# Designing a minibinder for a DUF5666 domain-containing protein

The target is a DUF5666 domain-containing protein from Pseudomonadota.

Target sequence: MSNRLTMGVALAMVVGLALHTSAGFGQNVIEGTVAGTKLTRCTFKPGGCEGTLILETQGEGKIARITINVPLGTPIKKGDEDVYLPTLNGKAVSIVHITERGEKIAKSIEVRTVKP

Starting binder sequence: IIWQIEKIKIEIEDILRQLIEIVREAEEDEDENEEEEDEDREEVDEIVRNYRKVKKAVRKDIKNGGNAPDWYKMLKFLLKDLRRFLRRVRRRRK

Structure prediction before any mutation:
Amino acid sequence: MSNRLTMGVALAMVVGLALHTSAGFGQNVIEGTVAGTKLTRCTFKPGGCEGTLILETQGEGKIARITINVPLGTPIKKGDEDVYLPTLNGKAVSIVHITERGEKIAKSIEVRTVKP
Amino acid sequence: IIWQIEKIKIEIEDILRQLIEIVREAEEDEDENEEEEDEDREEVDEIVRNYRKVKKAVRKDIKNGGNAPDWYKMLKFLLKDLRRFLRRVRRRRK
């Protein structure tokens, strides 16, 4: 089974320089508390509601509110459990997003437990 | 707003009962399109499972002081989606 071992070694040496690239390329991870949600459409399928959420985050010593679009099909999870968009209000979350045309678009949402 | 949520749950459950009956009736009729009828049954089963999850989540969140108006809005969208599905299934049966 000699498939990718030589490539893995070379990649490991380069990865030591690029540890900041652990997230998906062209994606950003942001954490904060959901200050509000707004629904626009829902279906019964997984990732079943779309809308927006307002993420309250702390940057540069001040609180910022960021609007993030949540399209249909966006996975929203707490561990292995599927979570609905309206349940996010008041919860701490980690959001993977991209920016398109000046708008932030969620790619996945993970609900964090508030208890350390 | 809690009574509005209960009213819309009753409407959803009425449509689900109709869908379940349609799917059972189609299974007893071994005519054409049995594969498409199996797909409808699977979709109805998934909708029932997902609706049960939504019911539990609504009850739990509202009990803990959650945002009942947003749940009501979600349920309205789900009812609209379910009515569209019922119309599609009924049209196909005719």
């Amino acid at each position: 089974m000699s498939n990718r071992l030589t490539m893995g070694v070379a990649l490991a040496m380069v990865v030591g320089l690029a540890l900041h690239t652990s997230a998906g390329f062209g994606q950003n991870v942001i954490e904060g508390t959901v200050a509000g949600t707004k629904l626009t459409r829902c279906t019964f399928k997984p990732g079943g509601c779309e809308g927006t959420l307002i993420l309250e985050t702390q940057g540069e010593g001040k609180i910022a509110r960021i609007t993030i679009n949540v399209p249909l099909g966006t996975p929203i999870k707490k561990g292995d459990e599927d979570v609905y968009l309206p349940t996010l209000n008041g919860k701490a979350v980690s959001i993977v997003h991209i920016t398109e045309r000046g708008e932030k678009i969620a790619k996945s949402i993970e609900v964090r437990t508030v208890k350390p | 707003i809690i009574w509005q949520i209960e009213k819309i749950k009753i409407e959803i459950e009425d449509i689900l009962r109709q869908l379940i009956e349609i799917v059972r009736e189609a299974e007893e009729d071994e005519d054409e399109n049995e594969e498409e009828e199996d797909e409808d049954r699977e979709e109805v089963d998934e909708i029932v499972r997902n609706y049960r999850k939504v019911k539990k989540a609504v009850r739990k969140d509202i009990k803990n002081g959650g945002n009942a108006p947003d749940w009501y809005k979600m349920l309205k969208f789900l009812l609209k989606d379910l009515r569209r599905f019922l119309r599609r299934v009924r049209r196909r049966r005719k």

All structures and binding changes here come from a model's predictions, and none has been measured.

## Trial 1: F77Y, L78I and L82V

The binder mutations F77Y, L78I and L82V, all in helix 3, are predicted to diminish binding and are dropped. Y77 adds a hydrogen bond to the target's T40 backbone, and V82 still meets target F44. However, I78 loses target C42 and T43, perhaps because isoleucine branches closer to the backbone than leucine.

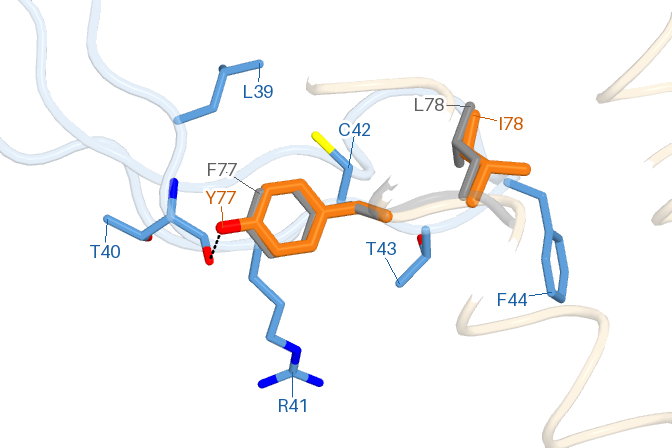
F77Y and L78I beside target residues L39 to F44, with old side chains gray, new ones orange and the target blue. Only one of the repeated predictions is pictured each time, with dashes for its possible hydrogen bonds; the description keeps to bonds found in a majority of the models.

## Trial 2: E43D, N50F and L78I

With E43D, N50F and L78I, predicted affinity is lower, so the starting design stays. F50 spreads across target F44, K45, P46 and Y84 but cannot make asparagine's hydrogen bond to the F44 backbone. I78 only grazes target C42, and D43 makes no lasting contact. The loss at either 50 or 78 could be responsible.

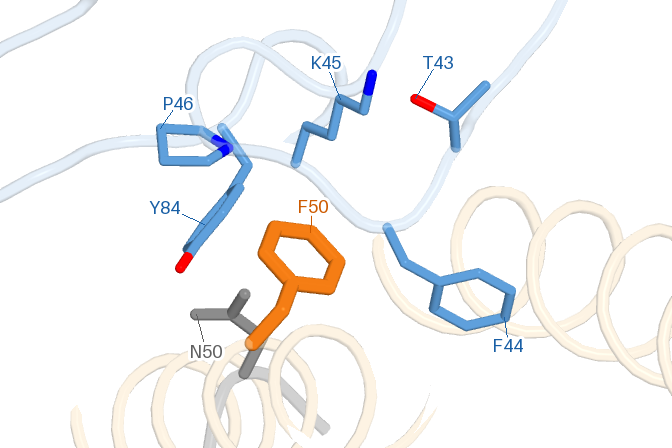
N50F near target F44, K45, P46 and Y84.

## Trial 3: F77Q

F77Q alone is disfavored by the calculation and discarded. The phenylalanine lies along target T40, R41 and C42. Glutamine hydrogen-bonds to the C42 backbone but packs only against R41, suggesting that nonpolar coverage of this strand is worth more than the new bond.

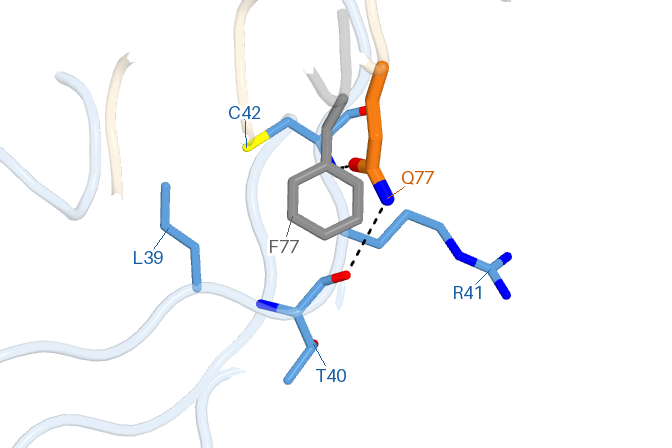
F77Q beside target T40, R41 and C42.

## Trial 4: L82A

L82A leaves predicted binding about the same and is not kept. Alanine still touches target F44, so leucine's extra bulk appears dispensable.

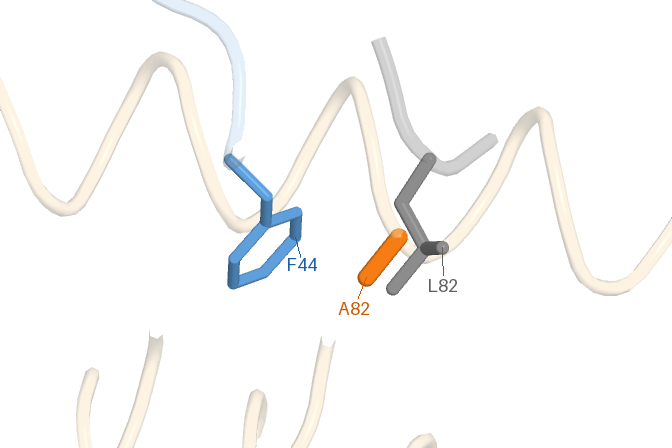
L82A next to target F44.

## Trial 5: M74F

The M74F variant is predicted to bind worse and is set aside. Both side chains contact target L39, C42, C49, Y84 and P86, so the contacts do not explain the result. Flexible methionine may fit this hydrophobic patch better than a rigid ring.

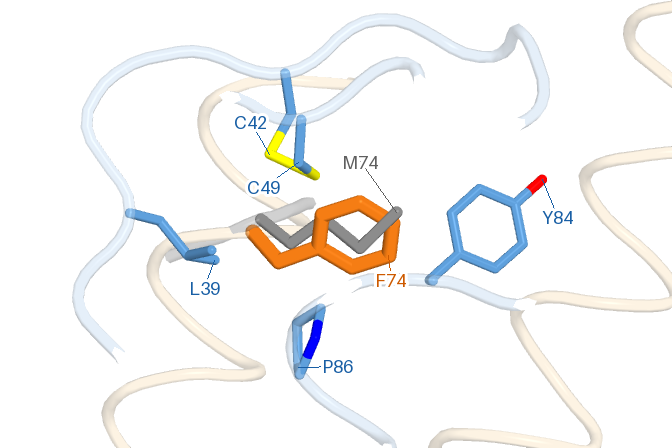
M74F among target L39, C42, C49, Y84 and P86.

## Trial 6: N50P

N50P lowers predicted affinity and is dropped. Proline keeps the packing against target F44 but loses the hydrogen bond to its backbone, as phenylalanine did. It may also distort the binder's helix 2.

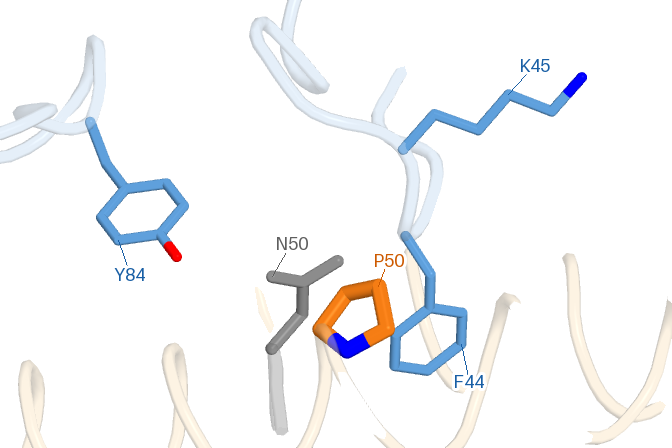
N50P near target F44, K45 and Y84.

## Trial 7: M74W, F77W and L78M

The calculation disfavors M74W, F77W and L78M together, and none is retained. The original residues all meet target C42, and two tryptophans might overcrowd that area. The modelled placement is too uncertain to check this.

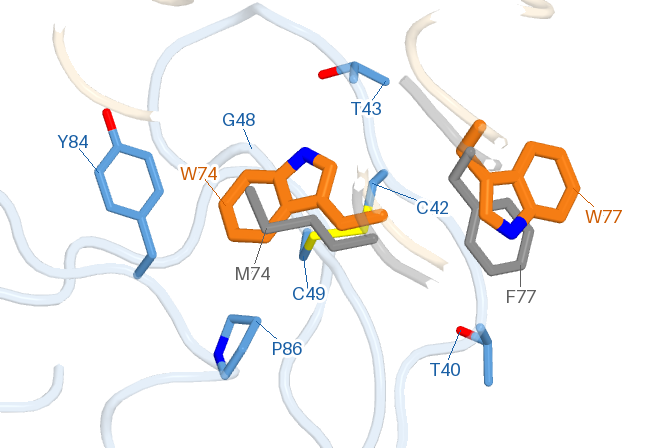
M74W and F77W with target T40, C42, C49, Y84 and P86.

## Trial 8: D70S, F77Q and D81Q

Combining D70S, F77Q and D81Q is predicted to diminish binding, so the starting design stands. The glutamines hydrogen-bond to the target backbone, Q77 at T40 and C42, and Q81 at C42. Yet the phenylalanine's packing is gone, as are the hydrogen bonds from binder D70 to target T37 and binder N50 to target F44. F77Q, already disfavored alone, probably contributes.

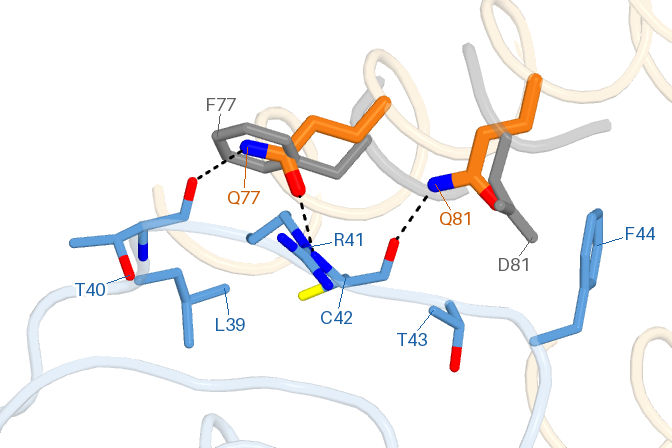
F77Q and D81Q along target L39 to F44.

## Trial 9: Y51I

Y51I is predicted to bind worse and is not adopted. Tyrosine reaches from helix 2 to target F44, whereas the shorter isoleucine makes no steady target contact. Reach seems to matter here.

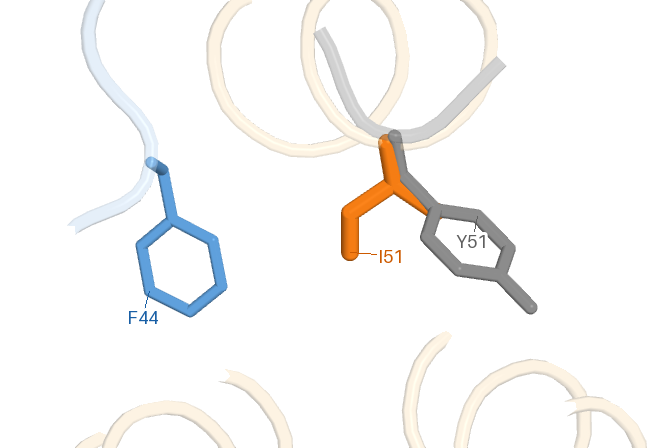
Y51I near target F44.

## Trial 10: E43R and N67H

Predicted affinity is essentially unchanged by E43R and N67H, and neither is kept. Binder residue 67, in a loop, trades a glancing contact with target N89 for packing on T87 and a hydrogen bond to its backbone. R43 finds no steady partner. The added contacts bring no evident net benefit.

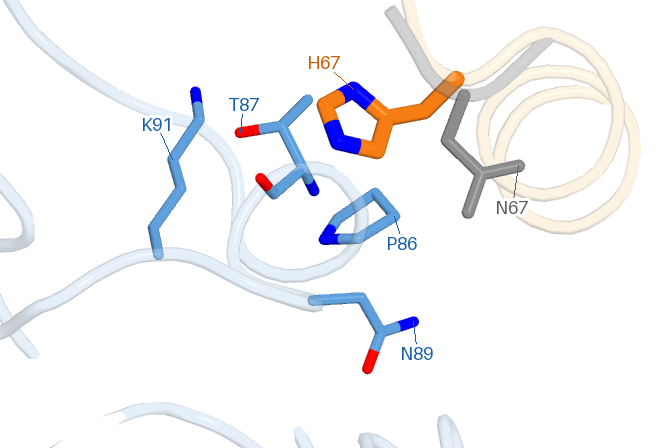
N67H near target T87 and N89, with the old binder overlaid on the new pose.

## Trial 11: K73S, M74R and L82Y

With K73S, M74R and L82Y, the design is predicted to bind far worse, and all are discarded. The model cannot place this binder reliably, so any explanation is tentative. Putting a charge into the hydrophobic patch that binder M74 occupied is a plausible cause, though K73's hydrogen bond to the target's L39 backbone is also at stake.

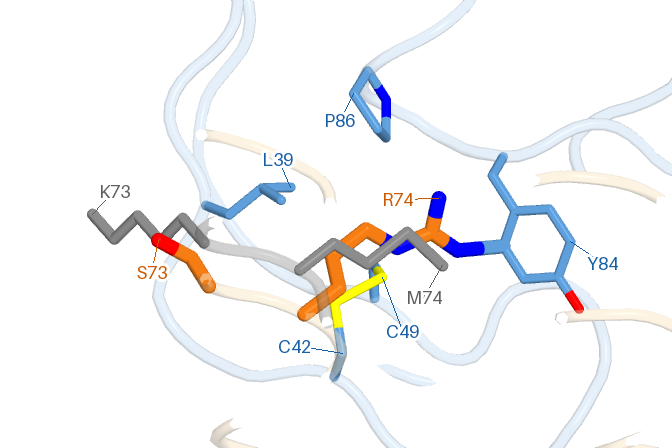
M74R and K73S with target L39, C42, C49, Y84 and P86.

## Trial 12: E46A and D81Q

E46A and D81Q make little difference to predicted binding and are left behind. Binder E46 only brushes target P46, so alanine gives up little, and Q81 rests against target T43 as aspartate did. Neither acidic group appears essential.

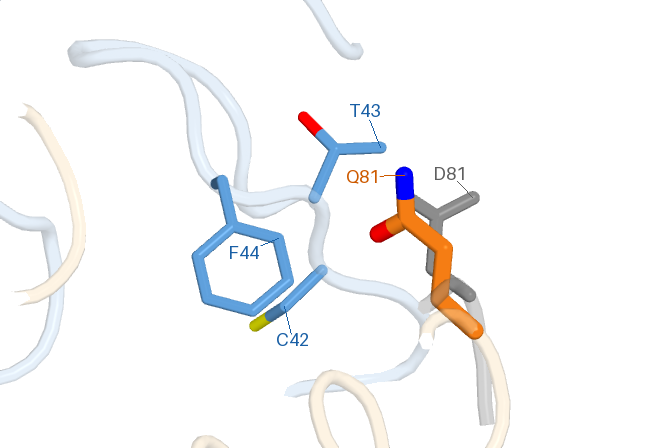
D81Q beside target C42, T43 and F44.

## Trial 13: A57Q

A57Q is predicted to boost binding and gives the best design so far. Alanine, in helix 2, has no steady target contact. Glutamine reaches far enough to hydrogen-bond with target T87 and the backbones of D82 and Y84, while packing against V83 and Y84. Its amide both donates and accepts hydrogen bonds, which likely suits this loop's exposed backbone. A salt bridge also appears between binder D61 and target K91.

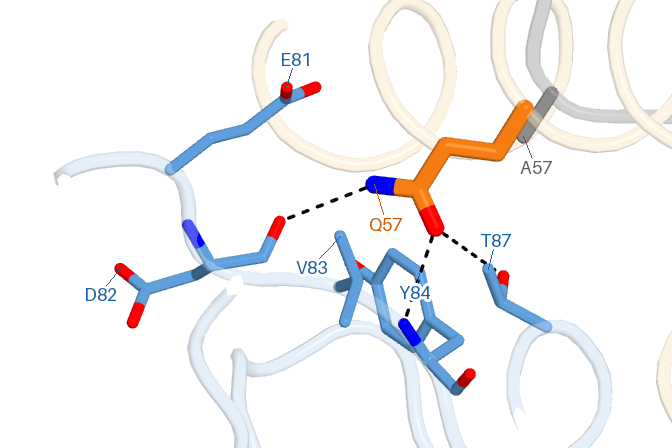
A57Q beside target D82, V83, Y84 and T87.

## Trial 14: D29R, E46D and V54I

Adding D29R, E46D and V54I raises predicted affinity, and all are carried forward. Valine at 54 touches target Y84, while the slightly larger isoleucine spans both Y84 and F44. R29 has no steady target contact, and D46 grazes target K45 as glutamate did. The added packing is the likeliest explanation, although V54I is not tested alone.

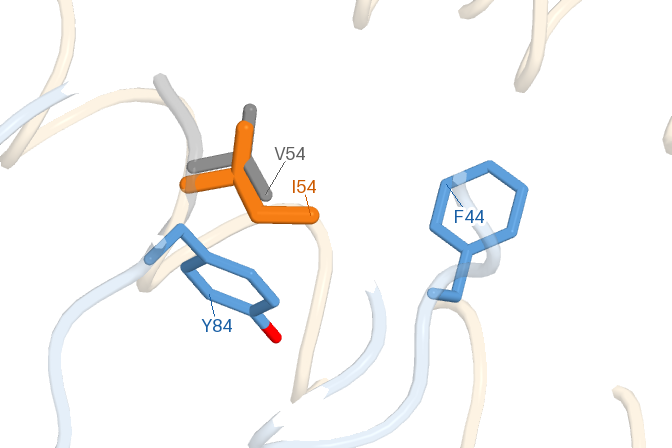
V54I with target F44 and Y84.

## Trial 15: Y51Q and D81S

The calculation rates Y51Q with D81S about level with the best design so far, which stays. Unlike isoleucine, Q51 still reaches target F44, suggesting that an aromatic ring is not required. S81, like the aspartate it replaces, hardly touches the target.

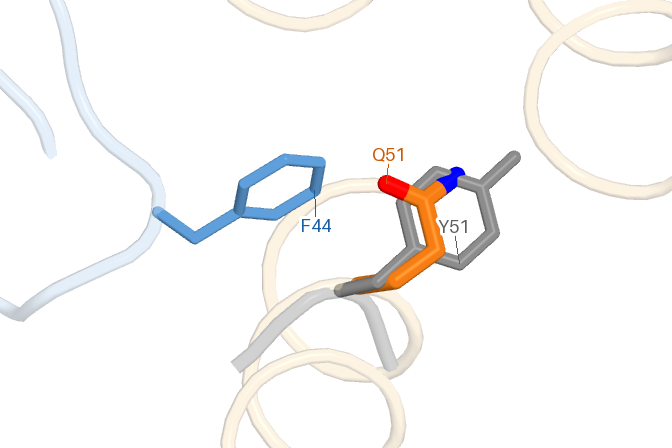
Y51Q next to target F44.

## Trial 16: I54R

Predicted affinity is far lower with I54R, which is rejected. Arginine keeps target Y84 but loses F44. The disruption spreads: binder N50 trades its bond to the F44 backbone for one to Y84, and binder Q57 loses its V83 packing and Y84 backbone bond. A long, charged side chain seems ill suited to the space between these aromatic rings.

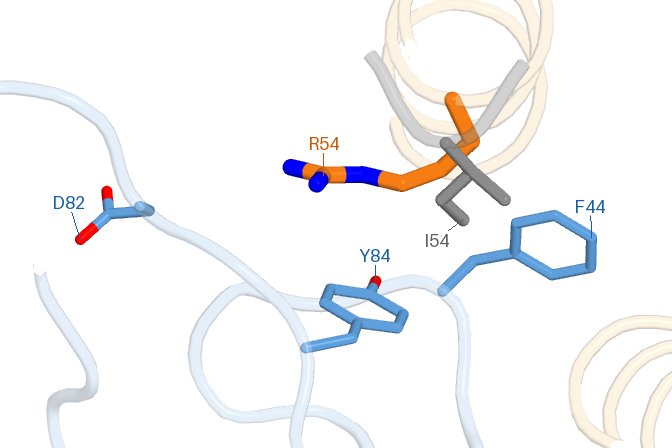
I54R with target F44, D82 and Y84.

## Trial 17: N50V and Y51L

N50V with Y51L is strongly disfavored by the calculation and dropped. Both new residues touch target F44, but the hydrogen bond to its backbone disappears, as does its contact with binder I54. Every replacement of N50 has lost that bond and fared worse, though Y51L may share the blame here.

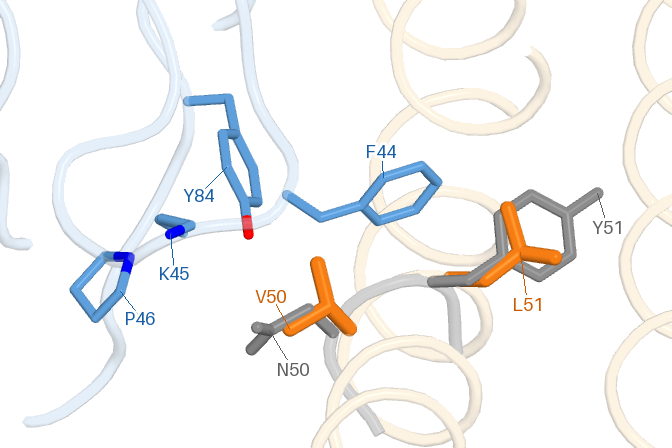
N50V and Y51L near target F44, K45, P46 and Y84.

## Trial 18: I20A and K73T

I20A and K73T leave predicted affinity roughly where it was and are not retained. Binder position 20, in helix 1, has no steady target contact. In the best design so far, K73 simply packs against target L39, which threonine also does.

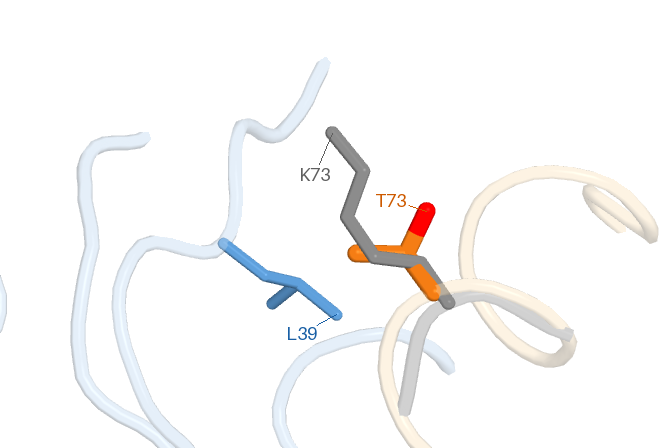
K73T beside target L39.

## Trial 19: F77M and D81L

The variant with F77M and D81L is predicted to bind better, and both mutations are kept. Methionine preserves the packing on target T40, R41 and C42 and extends it to L39. Leucine settles against target T43, which aspartate only skimmed. Better nonpolar coverage probably helps, but the two contributions cannot be separated.

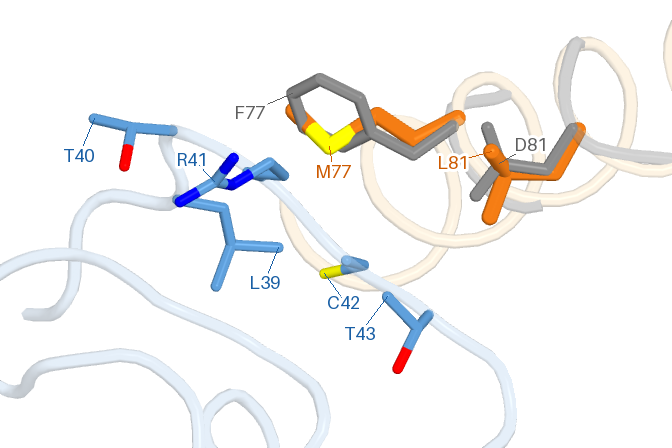
F77M and D81L along target L39 to T43, with the old binder overlaid on the new pose.

## The final design

The best design overall carries D29R, E46D, V54I, A57Q, F77M and D81L. It is predicted to bind far better than the starting design, and its interface is modelled with confidence.

Final binder sequence: IIWQIEKIKIEIEDILRQLIEIVREAEEREDENEEEEDEDREEVDDIVRNYRKIKKQVRKDIKNGGNAPDWYKMLKMLLKLLRRFLRRVRRRRK

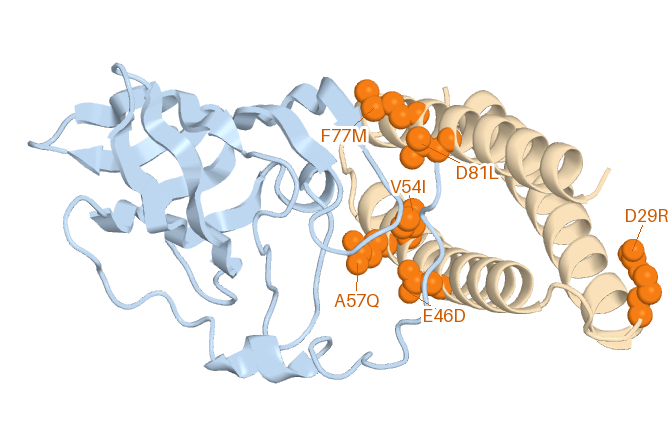
The final complex, with the target pale blue, the binder pale orange and side chains that differ from the start as orange spheres.

## What the target wants from a binder

The predictions favor a largely nonpolar face on binder helices 2 and 3, anchored by well-placed amides. Binder I47, Y51, I54 and L78 surround target F44, while W71 and M74 cover target Y84 and P86. Position 54 does best with a compact hydrophobic residue that reaches both F44 and Y84, and position 51 seems to need enough reach to touch F44. Methionine is preferred at 74, and methionine at 77 paired with leucine at 81 suits the target stretch from L39 to T43.

The favored amides are binder N50, bonded to the target's F44 backbone, and Q57, bonded to the target loop around D82 and Y84. The final model also has salt bridges from binder D46 and D61 to target K45 and K91, though their value is not isolated. Binder position 82 tolerates alanine, and 73 appears to accept threonine.

The calculations argue against arginine at binder position 54, phenylalanine at 74, glutamine at 77, isoleucine at 51 and giving up N50. Isoleucine at 78, tryptophan at 74 and 77, and arginine at 74 also appear in disfavored designs, but only alongside other mutations.